Q: The target is a cell surface protein from Methanosarcina, possibly a single domain of it: MGSSVQQSTAPASVDKVSTTAVKNGIATAYWLELQAYPSTNTRALWLNVDNDWRYLSKPSSNIETSVQNAFANPDVFQVKVWYSGQKIVGLVVMTK

The starting nanobody, numbered sequentially along its chain: EVQLVESGGGLVQAGGSLRLSCVASGITLANTPMAWYRQPPGNERDWVATIGLTLIAYADSVKGRFTVSRDNAKNTLYLQMNSLEPEDTATYYCWDYESEIWGQGTLVTVSS

Predicted starting complex, target first:
Amino acid sequence: MGSSVQQSTAPASVDKVSTTAVKNGIATAYWLELQAYPSTNTRALWLNVDNDWRYLSKPSSNIETSVQNAFANPDVFQVKVWYSGQKIVGLVVMTK
Amino acid sequence: EVQLVESGGGLVQAGGSLRLSCVASGITLANTPMAWYRQPPGNERDWVATIGLTLIAYADSVKGRFTVSRDNAKNTLYLQMNSLEPEDTATYYCWDYESEIWGQGTLVTVSS
């Protein structure tokens, strides 16, 4: 992870899978970017996993609510995150 | 092609200041989350600061001393580093979350 040389991306019609391995961990903090009215800007969800902020663009409202609820009830729920480099590629809200 | 080029590194005395720049091409910095990382000699690359749409977050070791910002007109990301300590010695890299591209790095050496 974290080299100064990156593999080039392929054209959209020929998807190129990231060469960065998918890792997972339990989120310890979140930051939910919600734009207040009258903004029309894009939402974002940040989850801190393995001492780094992992990024998800345009989370669904269901993801937003599930993550917030899990962090409001930390004795019961946890958020397990799959990430590739700094991007979230999957997450699960689950009981401990 | 996305390119990120860091500059502004150099040798500075403890207590001094430097401003690092990361000039981007192939992307519009105003529209993408960015970060600064650093790699101390002989160590792994460490997170320093993140600037999102609204998120501005810093590693505990640099809070209050470092400030991340961007200049949309120049398509440039900045890291203002004040009250530098020898422990801040590292190669500093900028990172674009969307394209997943690193820059080449700029070396900062803080002497006591």
């Amino acid at each position: 992870m974290g080299s100064s040389v990156q593999q080039s991306t392929a054209p959209a019609s020929v998807d190129k899978v990231s060469t960065t391995a998918v890792k997972n961990g339990i989120a310890t903090a979140y930051w939910l970017e919600l734009q207040a009215y009258p903004s029309t800007n894009t939402r974002a969800l940040w989850l801190n996993v393995d001492n780094d902020w992992r990024y998800l663009s345009k989370p669904s409202s269901n993801i937003e609510t599930s993550v917030q609820n899990a962090f409001a009830n930390p004795d019961v729920f946890q958020v397990k995150v799959w990430y590739s480099g700094q991007k979230i590629v999957g997450l699960v809200v689950m009981t401990k | 092609e996305v390119q990120l080029v860091e500059s502004g590194g150099g040798l500075v005395q403890a207590g001094g200041s430097l401003r690092l720049s990361c000039v981007a091409s192939g992307i519009t910095l105003a529209n993408t989350p960015m970060a600064w990382y650093r790699q101390p000699p002989g160590n792994e690359r460490d997170w320093v600061a993140t600037i999102g749409l609204t998120l501005i977050a810093y590693a505990d070791s640099v809070k209050g001393r470092f400030t991340v910002s961007r200049d949309n007109a120049k398509n440039t990301l900045y890291l203002q580093m004040n009250s530098l300590e020898p422990e801040d010695t590292a190669t500093y890299y900028c990172w674009d979350y969307e394209s997943e591209i690193w820059g080449q790095g700029t070396l900062v050496t803080v002497s006591s």

A: All structures and effects here are model predictions, and none has been tested experimentally.

Q: Does changing the binder's G to D at position 52, with E to Q at position 100, do anything to binding at all?

A: Yes, it is predicted to weaken it. Neither the starting design nor this mutant settles into a reliable pose, so contacts cannot explain the effect of these CDR2 and CDR3 mutations. The starting design remains the template.

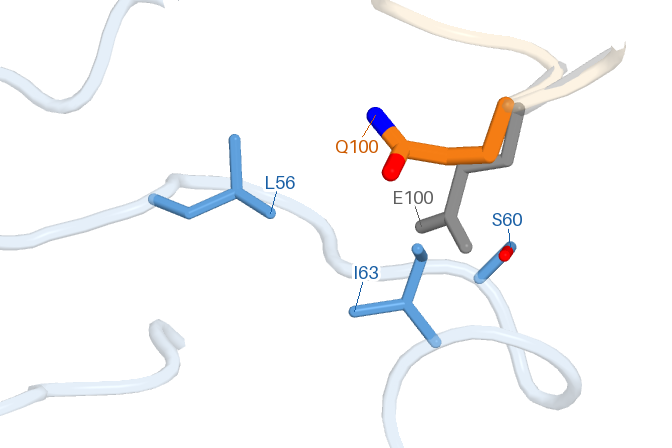
E to Q at position 100 near target L56, S60 and I63, with the old binder laid onto the new pose, the old side chain gray, the new one orange and target residues blue. Dashes in these pictures mark polar contacts in a single prediction; the discussion ignores those that don't recur across predictions.

Q: Summarise the binding consequence of T to V at position 50.

A: Enhanced binding is predicted. A credible pose now appears, with this CDR2 valine resting against target W31 and W46. Valine is about the size of threonine but has a methyl in place of the hydroxyl, which probably suits those aromatic rings better. This mutant becomes the template.

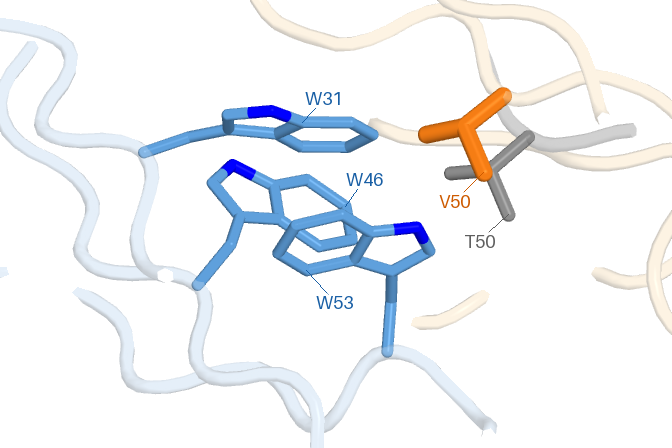
T to V at position 50, with target W31, W46 and W53.

Q: Is G to P at position 52, with E to S at position 98, an upgrade?

A: No, a large predicted downgrade. In the template, binder G52 grazes target E33 and W46, while binder E98 hydrogen-bonds to target Y55 and makes a backbone hydrogen bond with target K87. The mutant has no dependable pose. Proline may strain CDR2 and serine may be too short to reach the tyrosine, but the effects cannot be separated.

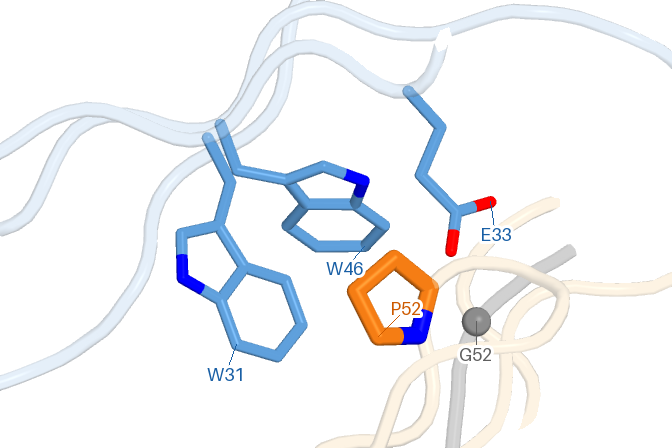
G to P at position 52, with target W31, E33 and W46.

Q: State whether P to K at position 33 is favourable or unfavourable for binding.

A: Strongly unfavourable, by prediction. This CDR1 proline lies against target W46 and Y55, and with lysine the pose becomes uncertain. A long, charged side chain is probably a poor substitute for a compact ring on that aromatic surface.

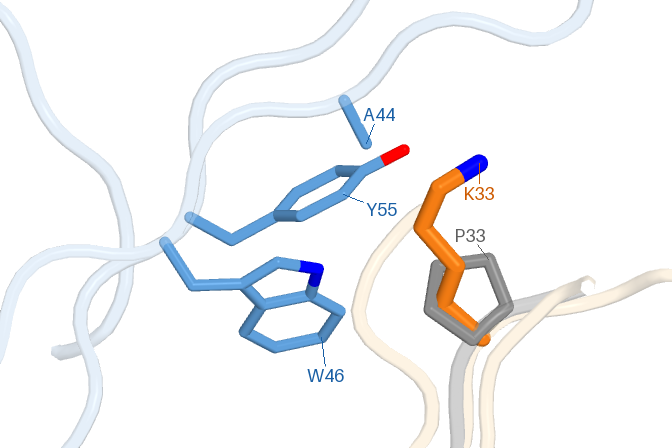
P to K at position 33, laid onto the template's pose, with target A44, W46 and Y55.

Q: Should I expect E to W at position 98 to boost binding?

A: No, expect a decline. The glutamate's hydrogen bonds with target Y55 and K87 give way to an unresolved pose. Tryptophan is bulky and lacks the carboxylate, so it may fit this polar contact less well.

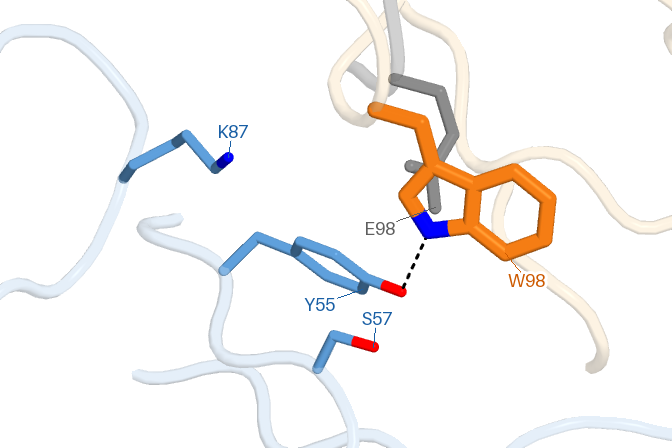
E to W at position 98, with target Y55, S57 and K87.

Q: Does G to K at position 52, with E to D at position 98, affect binding at all?

A: Yes, it greatly weakens predicted binding, and the model can no longer place the binder with confidence. Lysine may crowd the spot where glycine skims target E33 and W46. Aspartate keeps the charge but may fall short of target Y55. Either could be responsible.

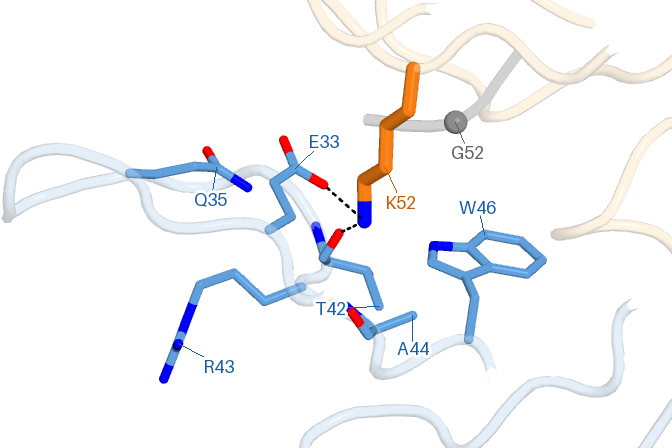
G to K at position 52, with target E33, Q35, T42, R43, A44 and W46.

Q: Summarise what G to T at position 52 does to binding.

A: Reduced binding is predicted. The light touch on target E33 and W46 is replaced by an uncertain pose. Because this mutation comes alone, it suggests that glycine matters despite its slight contact, perhaps by leaving room or by allowing a backbone shape that other residues resist.

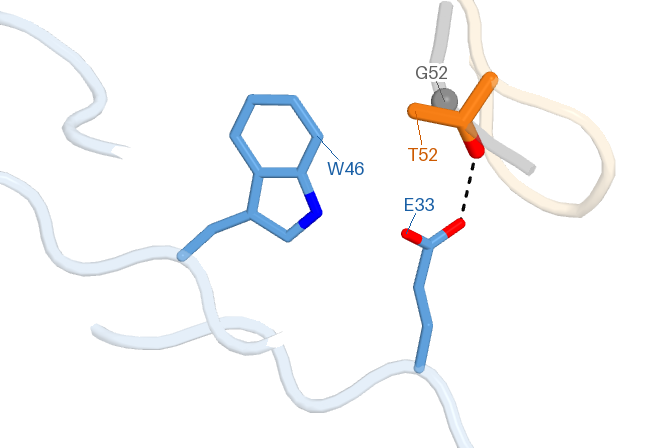
G to T at position 52, with target E33 and W46.

Q: Is G to N at position 52, with Y to S at position 97, an upgrade?

A: No, the model makes it a steep downgrade. Binder Y97 in CDR3 nestles against target W46, Y55 and Q86, and the mutant has no trustworthy pose. Serine removes a broad aromatic surface, though replacing the glycine may also contribute.

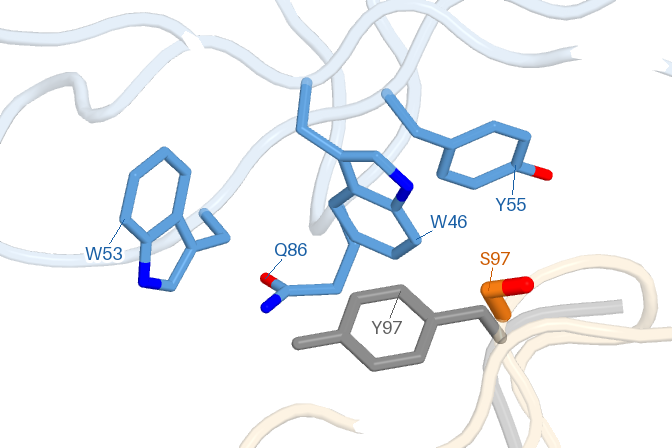
Y to S at position 97, with target W46, W53, Y55 and Q86.

Q: Is N to G at position 31, with S to A at position 99, favourable or unfavourable?

A: Favourable, according to the prediction. Neither position, in CDR1 and CDR3 respectively, touches the target consistently before or after, so contacts do not explain the gain. Loop shape might be involved, but neither mutation can be credited alone. Both are carried into the template.

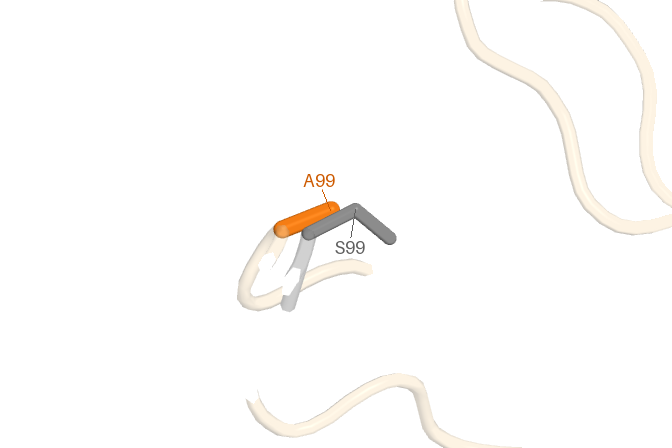
S to A at position 99, with no target residue close enough to be drawn.

Q: Should I expect G to K at position 52, with L to Y at position 53, to boost binding?

A: No, expect a sharp decline. Binder L53 makes a backbone hydrogen bond with target E33 and leans on target E33, T42 and R43, next to the lightly touching glycine. The mutant lacks a reliable pose. Enlarging both neighbours may disturb this stretch of CDR2, but the tyrosine's own effect is unknown.

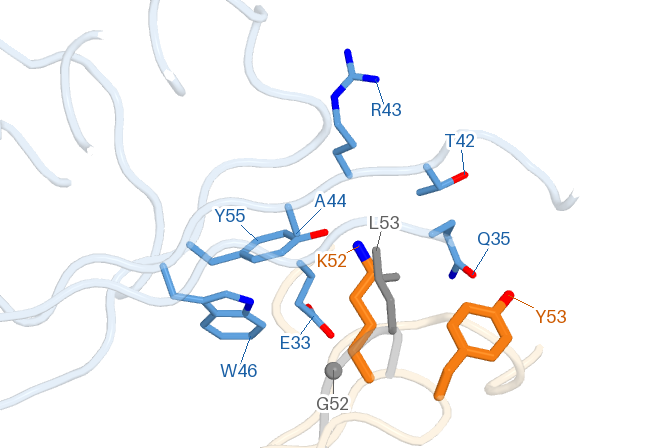
L to Y at position 53 and G to K at position 52, laid onto the template's pose, with target E33, Q35, T42, R43, A44, W46 and Y55.

Q: Does L to W at position 55, with Y to R at position 97, do anything to binding?

A: Yes, it is predicted to weaken it severely. Binder L55 in CDR2 fits against target W31, E33 and W46 and makes a backbone hydrogen bond with that glutamate. Binder Y97 covers target W46, Y55 and Q86. With both replaced, no convincing pose remains. Extra bulk at one position or charge at the other could spoil the fit around the target tryptophan they share.

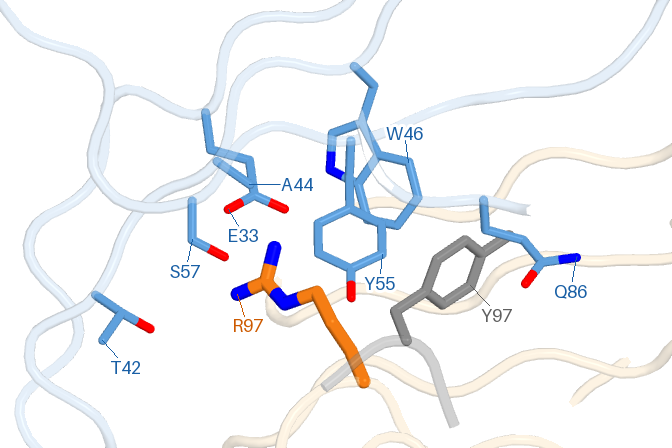
Y to R at position 97, with target E33, T42, A44, W46, Y55, S57 and Q86.

Q: Summarise the binding consequence of E to W at position 98 on the current template.

A: Reduced binding is predicted. The tryptophan hydrogen-bonds to target Y55, as the glutamate does, and also lies against it, but the pose shifts. Binder Y37, V50 and L53 gain contact with target Q86, W53 and N41, respectively. Meanwhile binder V50 and A57 lose target W31, and binder L55 loses its packing against target E33. The local gain apparently fails to make up for unseating CDR2.

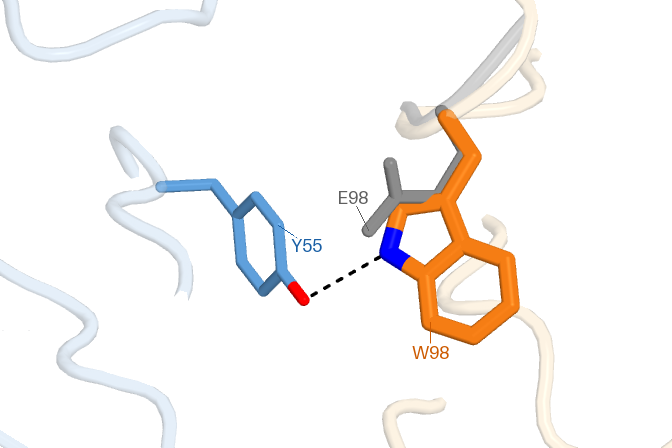
E to W at position 98 beside target Y55, with the old binder laid onto the new pose.

Q: Is Y to T at position 97 an upgrade?

A: No, a major predicted downgrade. Without the tyrosine against target W46, Y55 and Q86, the pose is no longer well defined. This mutation isolates the position and suggests that a small hydroxyl-bearing side chain cannot replace the ring, consistent with the serine and arginine mutants.

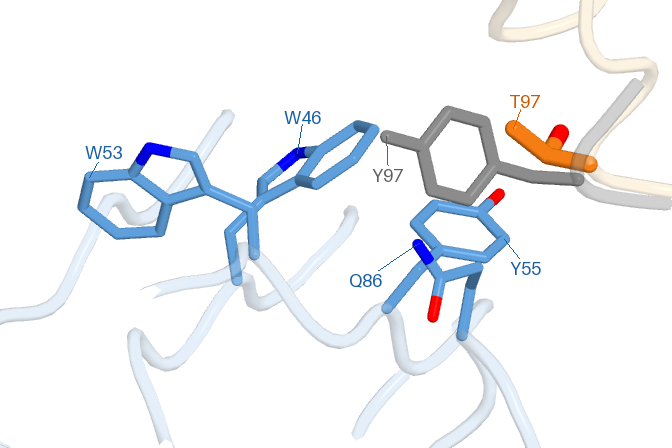
Y to T at position 97, laid onto the template's pose, with target W46, W53, Y55 and Q86.

Q: State whether P to K at position 33 is favourable or unfavourable on the current template.

A: Strongly unfavourable in the model. The proline still sits against target W46 and Y55, and lysine again leaves the placement uncertain. The mutations at binder positions 31 and 99 do not appear to make it tolerable.

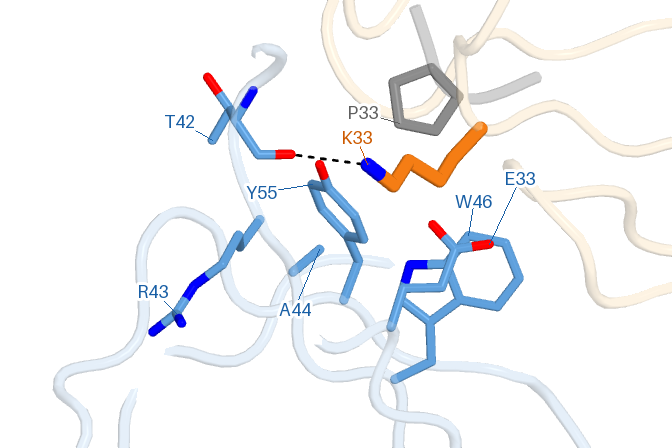
P to K at position 33, with target E33, T42, R43, A44, W46 and Y55.

Q: Should I expect P to L at position 33 to boost binding?

A: No, expect a large decline. Leucine is nonpolar, yet it too fails to give a reliable pose in place of proline's contact with target W46 and Y55. Charge alone therefore seems not to be the issue. Proline's compact shape or its restraint of the backbone probably matters.

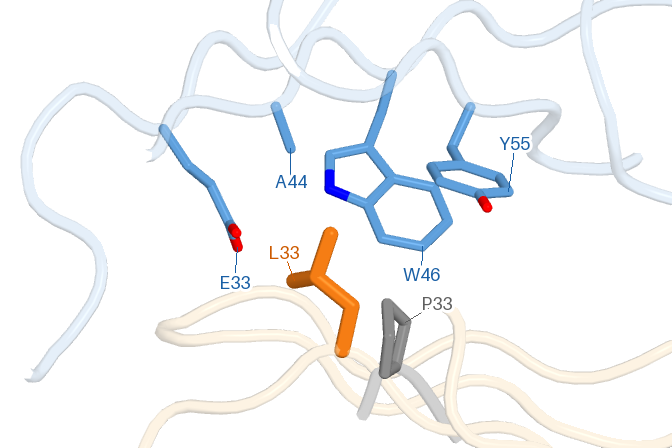
P to L at position 33, with target E33, A44, W46 and Y55.

Q: Does T to Y at position 54 do anything to binding at all?

A: Yes, it is predicted to strengthen it. This CDR2 threonine has both backbone and side-chain hydrogen bonds with target E33. Tyrosine keeps the backbone bond and trades the other for packing against the glutamate. The pose shifts, costing binder L55 its packing with target E33 and binder E100 its packing with target K87. The ring's broader surface may outweigh those losses. This mutant becomes the template.

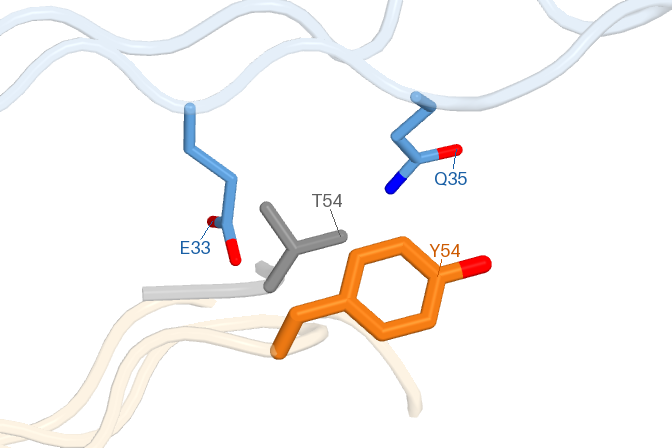
T to Y at position 54, with target E33 and Q35.

Q: Which design comes out best overall?

A: That last template, which carries N to G at position 31, T to V at position 50, T to Y at position 54 and S to A at position 99. It is predicted to bind far better than the start, with a confidently modelled interface.

Its sequence: EVQLVESGGGLVQAGGSLRLSCVASGITLAGTPMAWYRQPPGNERDWVAVIGLYLIAYADSVKGRFTVSRDNAKNTLYLQMNSLEPEDTATYYCWDYEAEIWGQGTLVTVSS

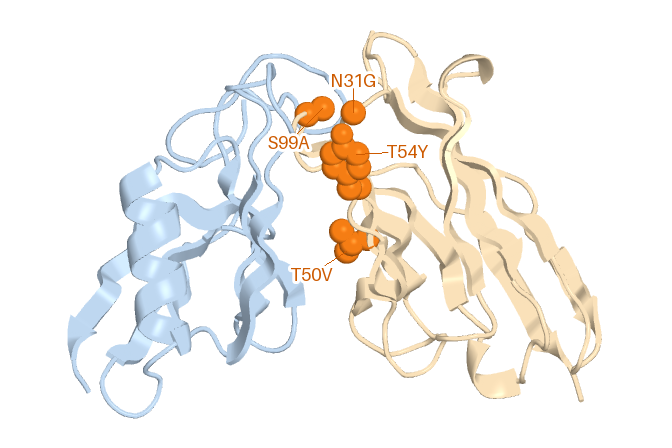
The final complex, with the target pale blue, the binder pale orange and side chains that differ from the start as orange spheres.

Q: What does this target want from a binder?

A: The predictions favour close-fitting nonpolar and aromatic side chains over the target's aromatic strands. Binder V50 and L55 cover target W31 and W46, while binder P33 and Y97 cover target W46 and Y55. Binder A57 and framework W47 add contact with target W31, and the latter also meets target W53.

Polar contacts surround that core. Binder L53, Y54 and L55 make backbone hydrogen bonds with target E33, with an aromatic ring favoured over threonine at position 54. Binder E98 hydrogen-bonds to target Y55 and S57, and binder E100 forms a salt bridge with target K87. Framework Y37 hydrogen-bonds to target D52 and Q86, and binder W95 also rests on that glutamine. Several of these residues are never varied alone, so their importance is inferred from contacts.

The predictions favour keeping the binder's proline at 33, glycine at 52, tyrosine at 97 and glutamate at 98. They argue against longer side chains at 33, added bulk at 52, losing the ring at 97 and tryptophan at 98, even where it adds a local contact.